Nanobody design against an acylphosphatase

The target is an acylphosphatase from an unclassified Elusimicrobiota bacterium.

Target sequence: MMRLKLRISGSVQGVGYRFFMQGLARRQDLTGWVRNCSNGDVETEAQGQKERLEDFILQLEKGHPWAQVSKIMREPLPEKILEKGFEIRF

Starting nanobody, numbered sequentially along the chain: QVQLVESGGSLVQPGGSLRLSCAASGRTSSIILIGWFRQAPGKEREFVAAIFPFIDLINYADSAKGRFTLSRDNTKNTVYLQMNSLKPDDTAVYYCAALLKPSGGPSPDDEFYWGQGTQVTVSS

Co-folded model of the target and the binder:
């Protein structure tokens, strides 16, 4: 069980990316949240099993045919024990 | 541009089932995401379920998981919401919504096209 902060850069807003991420996260049993940043990035905190997080990141980079991901930065975070679900923050 | 026409909303008793349909026309090849939202009286519109057609990913809200099934008919540009085990809390106007590939440059918001809505009422 680990938690990551991800900052996703590129042409990633306005293409349903947050809904895509929520669907992927739920399929991989990840908890956390996602939001659009004012600079055009998408930011997320995602928590779950390491292997599932790695697959999640791969799908974020390559799995959305209408997004163009240029970079994903990641930062380890402390776990949240009571977190449930994966929310879109507006 | 797309046009979305919902049908199938009705009055049903608790425990009953309904199947909602959304027929899409227009620039349907540009649809990135299509699905359903709902709005109960006095509440904000909430996500129910949606599908990304090109990657076959379906996303369900927690309130829909296990009871509702989203599917689509590839030949008719139609999506369906099969709703089972309906409860009074499911009473709402159900809206079909679609997100298209942007045509006018980048936008920070997902700008959905909306249908007119179909009323679902679950009451004895």
């Amino acid at each position: 069980m680990m938690r990551l902060k991800l900052r996703i850069s590129g042409s990633v807003q306005g293409v349903g990316y947050r809904f895509f991420m929520q669907g992927l996260a739920r399929r991989q049993d990840l908890t956390g949240w996602v939001r659009n940043c004012s600079n055009g990035d998408v930011e997320t905190e995602a928590q779950g099993q390491k292997e599932r997080l790695e697959d999640f990141i791969l799908q974020l980079e390559k799995g959305h045919p209408w997004a163009q991901v240029s970079k994903i930065m990641r930062e380890p975070l402390p776990e949240k024990i009571l977190e449930k679900g994966f929310e879109i923050r507006f | 541009q797309v046009q979305l026409v919902e049908s199938g909303g009705s009055l049903v008793q608790p425990g009953g089932s309904l199947r909602l349909s959304c027929a899409a026309s227009g620039r349907t090849s540009s649809i990135i995401l299509i699905g359903w939202f709902r709005q109960a009286p006095g509440k904000e519109r909430e996500f129910v379920a949606a599908i990304f057609p090109f990657i076959d990913l379906i996303n369900y809200a927690d309130s829909a998981k296990g009871r509702f099934t989203l599917s689509r008919d590839n030949t008719k540009n139609t999506v369906y919401l099969q709703m089972n085990s309906l409860k009074p809390d499911d009473t709402a106007v159900y809206y079909c919504a679609a997100l298209l590939k942007p045509s006018g440059g980048p936008s920070p918001d997902d700008e959905f096209y909306w249908g007119q809505g179909t009323q679902v009422t679950v009451s004895s």

All structures and changes in binding described here are computational predictions, not experimental observations.

The first step makes two substitutions in the nanobody, F52W in CDR2 and S107F in CDR3, and the variant is predicted to bind much worse than the starting design. At the start, binder F52 rests against target F19 and F20, neighboring aromatic residues on a helix, while binder S107 only grazes the target loop at Q13 and G14. Both replacements add bulk, so crowding is plausible, but the variant cannot be placed reliably on the target and neither can be singled out. The starting design remains the baseline.

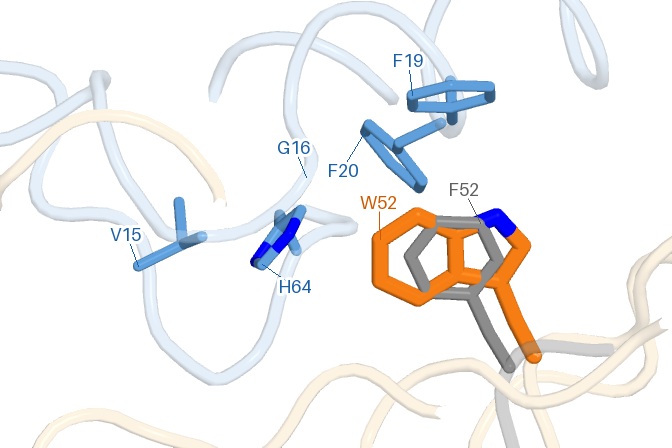
F52W beside target F19, F20 and H64, with the old side chain in gray, the new one in orange and target residues in blue. Each close-up shows one of several predicted models, with close polar atoms joined by dashes; a bond that most other predictions lack is treated as absent in the text.

Combining L57D, L99Q and F112Y is computed to be strongly unfavorable. In the baseline, CDR2 residue L57 lies along the target helix at F20, G23, L24 and R27, and in CDR3, L99 meets target V15 and F112 meets target F19. All three substitutions bring polar groups into largely nonpolar contacts, where shedding water is likely to be costly. No dependable structure of the complex emerges to test that idea, and the set is dropped.

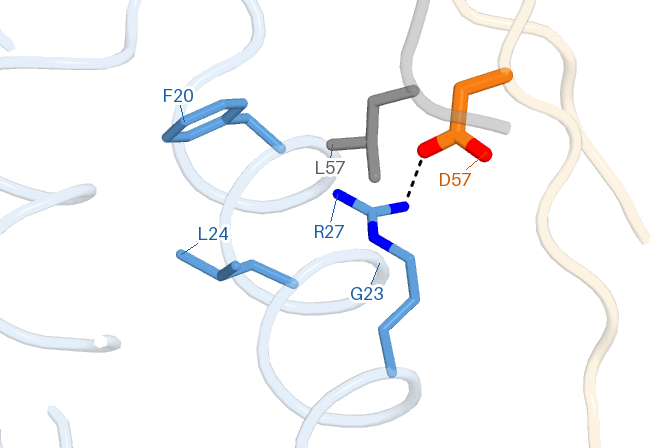
L57D with target F20, G23, L24 and R27.

The next step pairs I32M with F112S, and predicted binding is again far worse. Binder I32, in CDR1, normally sits against target V15 and W66. Methionine keeps the hydrophobic character but is longer and more flexible, while serine at 112 removes the ring that touches target F19. Either could loosen the fit, although the variant's position on the target is too uncertain to say. The baseline is unchanged.

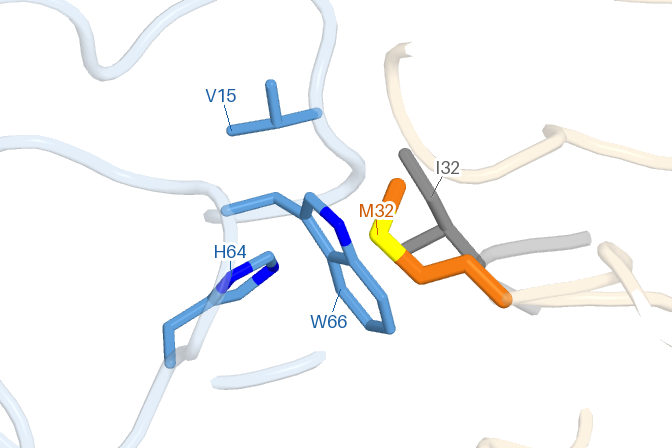
I32M near target V15, H64 and W66.

With F52L alone, the nanobody is predicted to bind better. The leucine keeps the contact with target F20 and, in this structure, gives up the one with F19. Binder L57 also leaves target F20, but binder F54, which touched only target W66, now reaches F20, H64 and P65 as well. A smaller hydrophobic side chain at 52 may let CDR2 settle so that its neighbor lies more fully against the target. F52L enters the baseline.

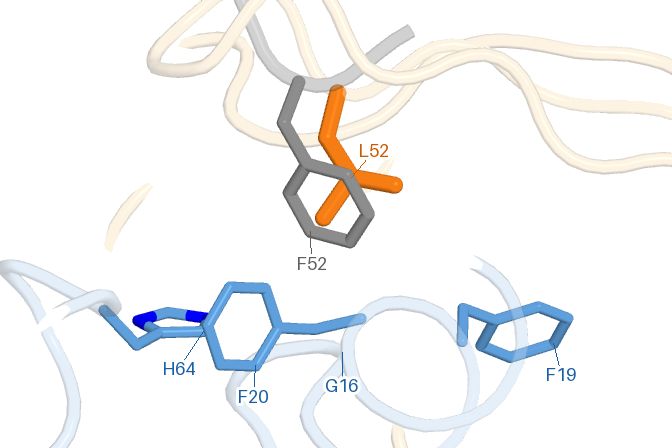
F52L with target G16, F19, F20 and H64.

I55V leaves predicted binding essentially unchanged. This CDR2 residue touches target F20 as either isoleucine or valine, so the extra carbon of isoleucine appears to contribute little. The baseline keeps I55.

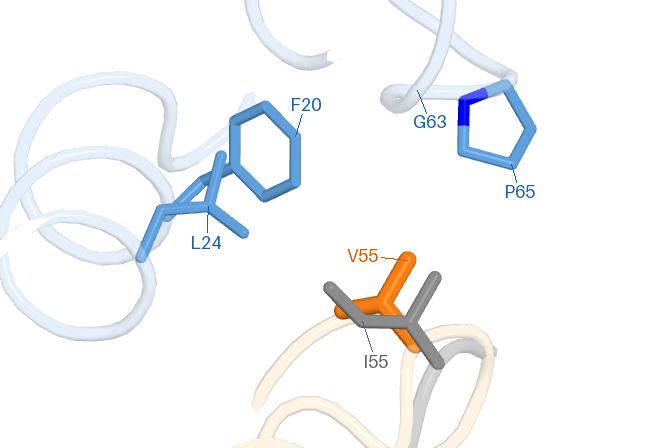
I55V among target F20, L24, G63 and P65.

Together, L57V and F112R are computed to be highly unfavorable. The shorter valine holds on to target G23 but no longer reaches L24 or R27, and the arginine finds no lasting partner in place of the ring contact with target F19. Elsewhere, a backbone hydrogen bond to target R27 passes from binder D56 to I55, binder N59 leaves target G23, and the salt bridge from binder D62 to target R26 disappears. Losing nonpolar contact at both ends of the helix probably explains the result, with each substitution's share unknown. Neither is kept.

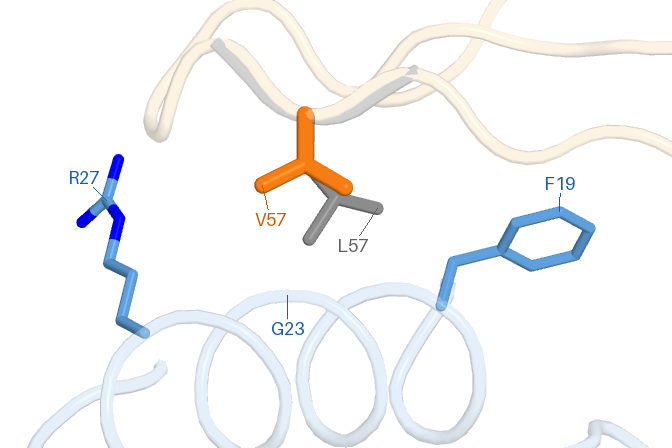
L57V near target F19, G23 and R27, with the old binder superimposed on the new pose.

A variant carrying N59T and P108N is predicted to bind better. In CDR2, N59 hydrogen-bonds to target Q22 and R26. Threonine keeps the bond to Q22, loses the one to R26 and the contact with G23, and touches F19, which suits a side chain with both a hydroxyl and a methyl group. In CDR3, P108 has a backbone hydrogen bond to target N36, whereas asparagine only brushes Q13 and N36. Binder F47, in the framework, also picks up target F90, and binder L57 regains target F20. The added packing may outweigh the lost hydrogen bonds, but the gain belongs to the pair, and both join the baseline.

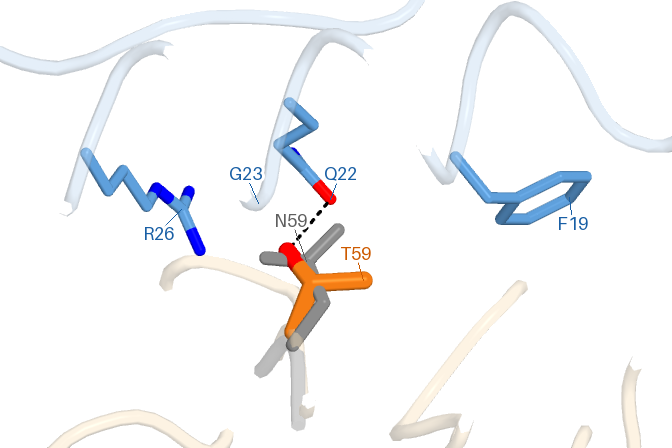
N59T with target F19, Q22, G23 and R26.

Lengthening a CDR3 acid with D109E makes no appreciable difference to computed binding. The aspartate forms a salt bridge with target R18, while the glutamate merely skims target G14. That bridge seems dispensable, perhaps because binder D110 also pairs with R18. D109 stays.

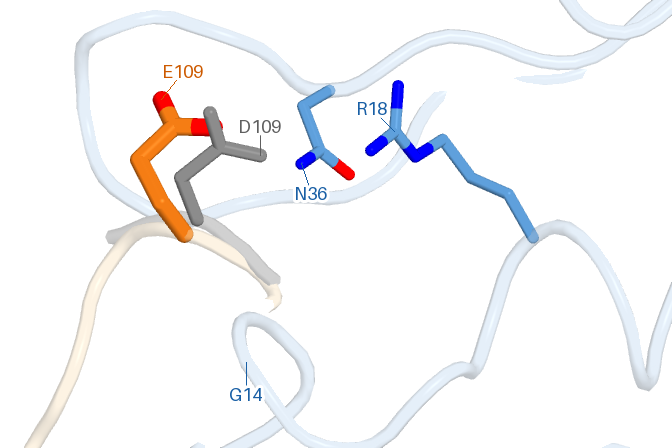
D109E near target G14, R18 and N36.

The step combining F54W, K101A and S107K is computed to be favorable. Tryptophan at 54 retains the contacts with target F20, H64, P65 and W66 and extends to G63. In CDR3, alanine at 101 still touches target W66 without the long, charged lysine side chain, and position 107 remains on the fringe of target Q13 and G14. Broader coverage by the tryptophan is one possible reason, but none of the three is tested alone. All are carried forward.

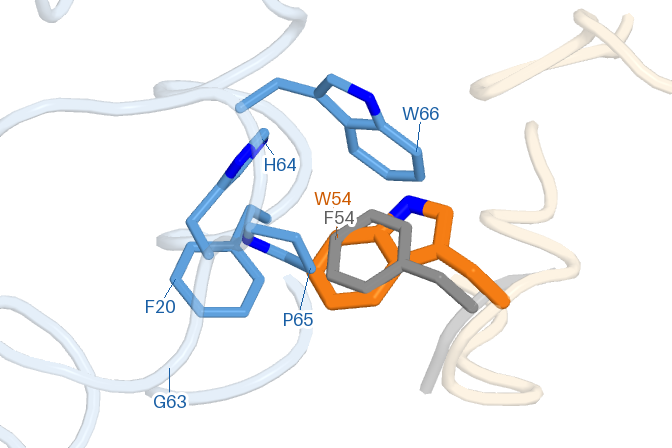
F54W against target F20, G63, H64, P65 and W66.

W54E is predicted to bind about as well as the new baseline. Glutamate gives up target F20, G63 and H64, but stays against P65 and forms a hydrogen bond to W66. Binder I55 moves onto target F20 and P65, while binder P102 loses target W66. The new bond and the neighbor's packing may compensate for the missing ring, which suggests that 54 need not be aromatic. With nothing gained, W54 is retained.

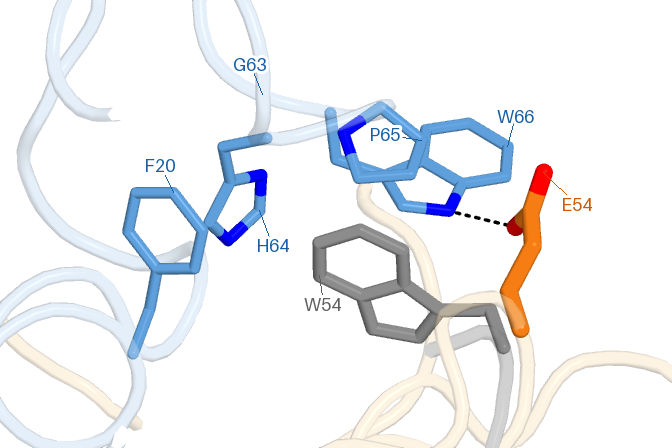
W54E with target F20, G63, H64, P65 and W66.

Introducing I32F and D110Y gives much worse predicted binding. Baseline D110, in CDR3, lies against target G14, accepts hydrogen bonds from the backbone of V15 and G16, and forms a salt bridge with R18. A small carboxylate suits this combination of backbone amides and positive charge, and tyrosine is unlikely to reproduce it. Phenylalanine at 32 also adds bulk beside target V15 and W66. No trustworthy pose is available to separate these effects, and both substitutions are discarded.

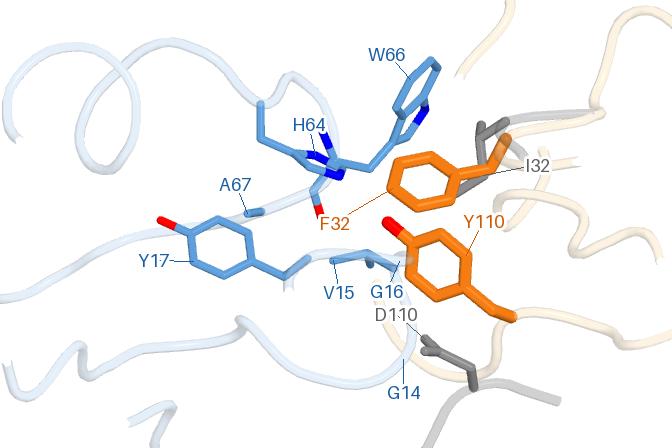
D110Y and I32F near target G14, V15, G16, Y17 and W66, with the variant superimposed on the earlier design's pose.

On its own, L57N is computed to be very unfavorable. Asparagine forms a hydrogen bond to target R27 but loses the leucine's packing along F20, G23, L24 and R27, and binder W54 comes away from target G63. New contacts from binder F37, I55 and D109 to target F90, F20 and Q13, respectively, do not make up the difference. Because the two side chains are similar in size, the likely problem is polarity: target G23 has no side chain and leaves a shallow hollow that a nonpolar group can cover. L57 stays.

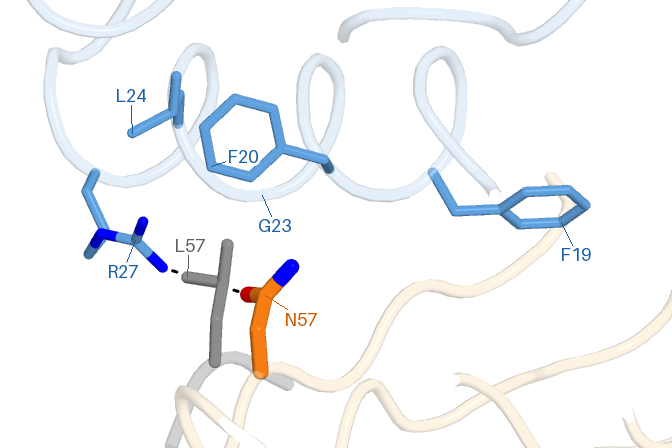
L57N along target F19, F20, G23, L24 and R27.

T59S is computed to be roughly neutral. Serine preserves the hydrogen bond to target Q22 and touches F19, and binder F47 gains a contact with target I88. The hydroxyl appears to be enough here without the methyl group. The baseline keeps T59.

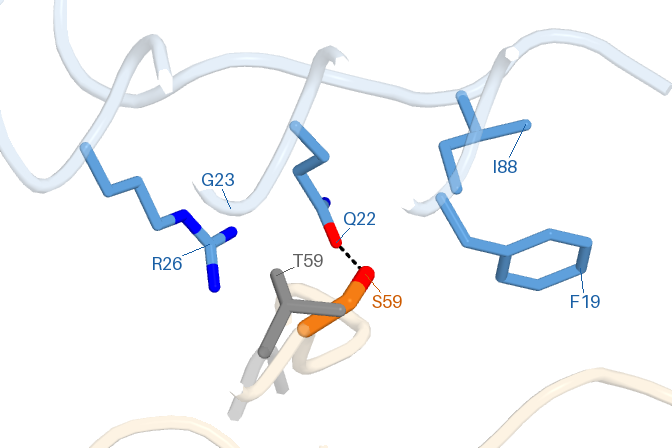
T59S near target F19, Q22, G23, R26 and I88.

Three CDR3 substitutions, P102L, K107E and D109L, yield a variant predicted to bind far worse. Position 102 loses its hold on target V15 and W66, and position 109 loses its salt bridge with target R18. E107 moves in against the target loop, hydrogen-bonding to the backbone of G16, Y17 and R18 and pairing with the R18 side chain, while binder D110 loses its bonds to V15, G16 and R18. The new acid thus seems to displace the existing one rather than add to it, and the proline's packing is gone as well. The baseline stands.

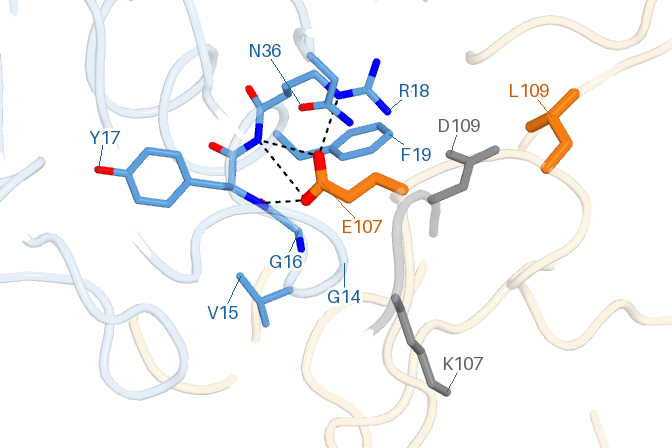
K107E and D109L at the target segment from G14 to F19 and at N36, with the old binder superimposed on the new pose.

The combination of W54Y, L99G and D109N is also computed to be strongly unfavorable. Tyrosine at 54 touches only target W66, although binder I55 picks up target F20. Glycine at 99 loses target V15, and asparagine at 109 trades the R18 salt bridge for glancing contact with target Q13 and N36. Earlier substitutions at 54 and 109 shed contacts at no clear cost, which casts suspicion on L99G, but this step does not isolate it. None is adopted.

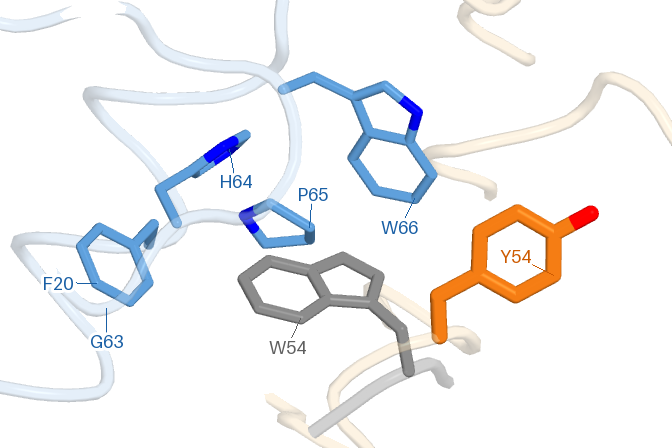
W54Y with target F20, G63, H64, P65 and W66.

Tested alone, I32F is predicted to bind much worse. The phenylalanine still touches target V15 and W66, and binder I55 gains target F20, but binder L99 and P102 both lose target V15 and binder L52 loses target F19. The larger ring probably props the surfaces apart, keeping its own contacts at its neighbors' expense. This also means that the earlier result with I32F and D110Y cannot be pinned on D110Y. I32 is kept.

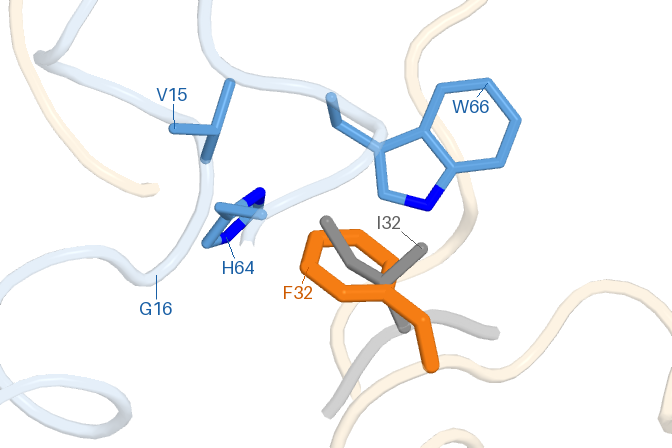
I32F beside target V15, G16, H64 and W66.

A variant with I32A, L57W and N108T is predicted to bind worse. Alanine at 32 keeps target W66 but falls short of V15, tryptophan at 57 covers the same helix residues as leucine, and position 108 remains peripheral. Binder W54 loses target G63 and binder D110 loses its packing on target G14, while binder F37, T59 and D109 gain contacts with target F90, R26 and Q13, respectively. A gap at V15 or strain from the larger ring could be responsible, and the contacts do not decide between them. The baseline is unchanged.

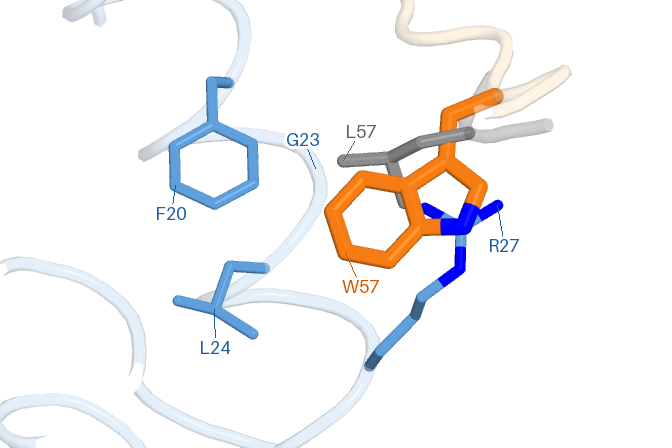
L57W against target F20, G23, L24 and R27.

The best design overall carries F52L, F54W, N59T, K101A, S107K and P108N. It is predicted to bind much better than the starting nanobody, and its interface is modelled with confidence.

Final sequence: QVQLVESGGSLVQPGGSLRLSCAASGRTSSIILIGWFRQAPGKEREFVAAILPWIDLITYADSAKGRFTLSRDNTKNTVYLQMNSLKPDDTAVYYCAALLAPSGGPKNDDEFYWGQGTQVTVSS

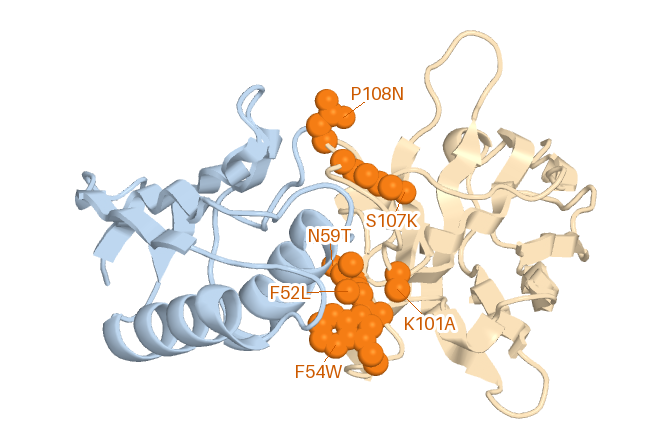
The final complex, with the target in pale blue, the binder in pale orange and the side chains that differ from the start as orange spheres.

For this target, the predictions favor closely fitted nonpolar contact around its V15, F19, F20, G23 and W66. On the binder, that means leucine in preference to phenylalanine at 52, leucine at 57, and isoleucine at 32 with L99 and P102 beside it on target V15. Binder L33, F37, F47 and F112 surround target F19. Every variant altering 99, 102 or 112 is computed to be much worse, though always alongside other substitutions.

The favored designs also keep an acid, D110, at the backbone of target V15 and G16 and the side chain of R18, and a small hydroxyl side chain at 59 facing target Q22. There is more latitude at binder 54, where tryptophan and glutamate fare alike, and for conservative changes at 55 and 109. The predictions argue against a polar side chain at 57 or an aromatic ring at 32 and, less certainly, against removing the ring at 112 or adding an acid that competes with D110.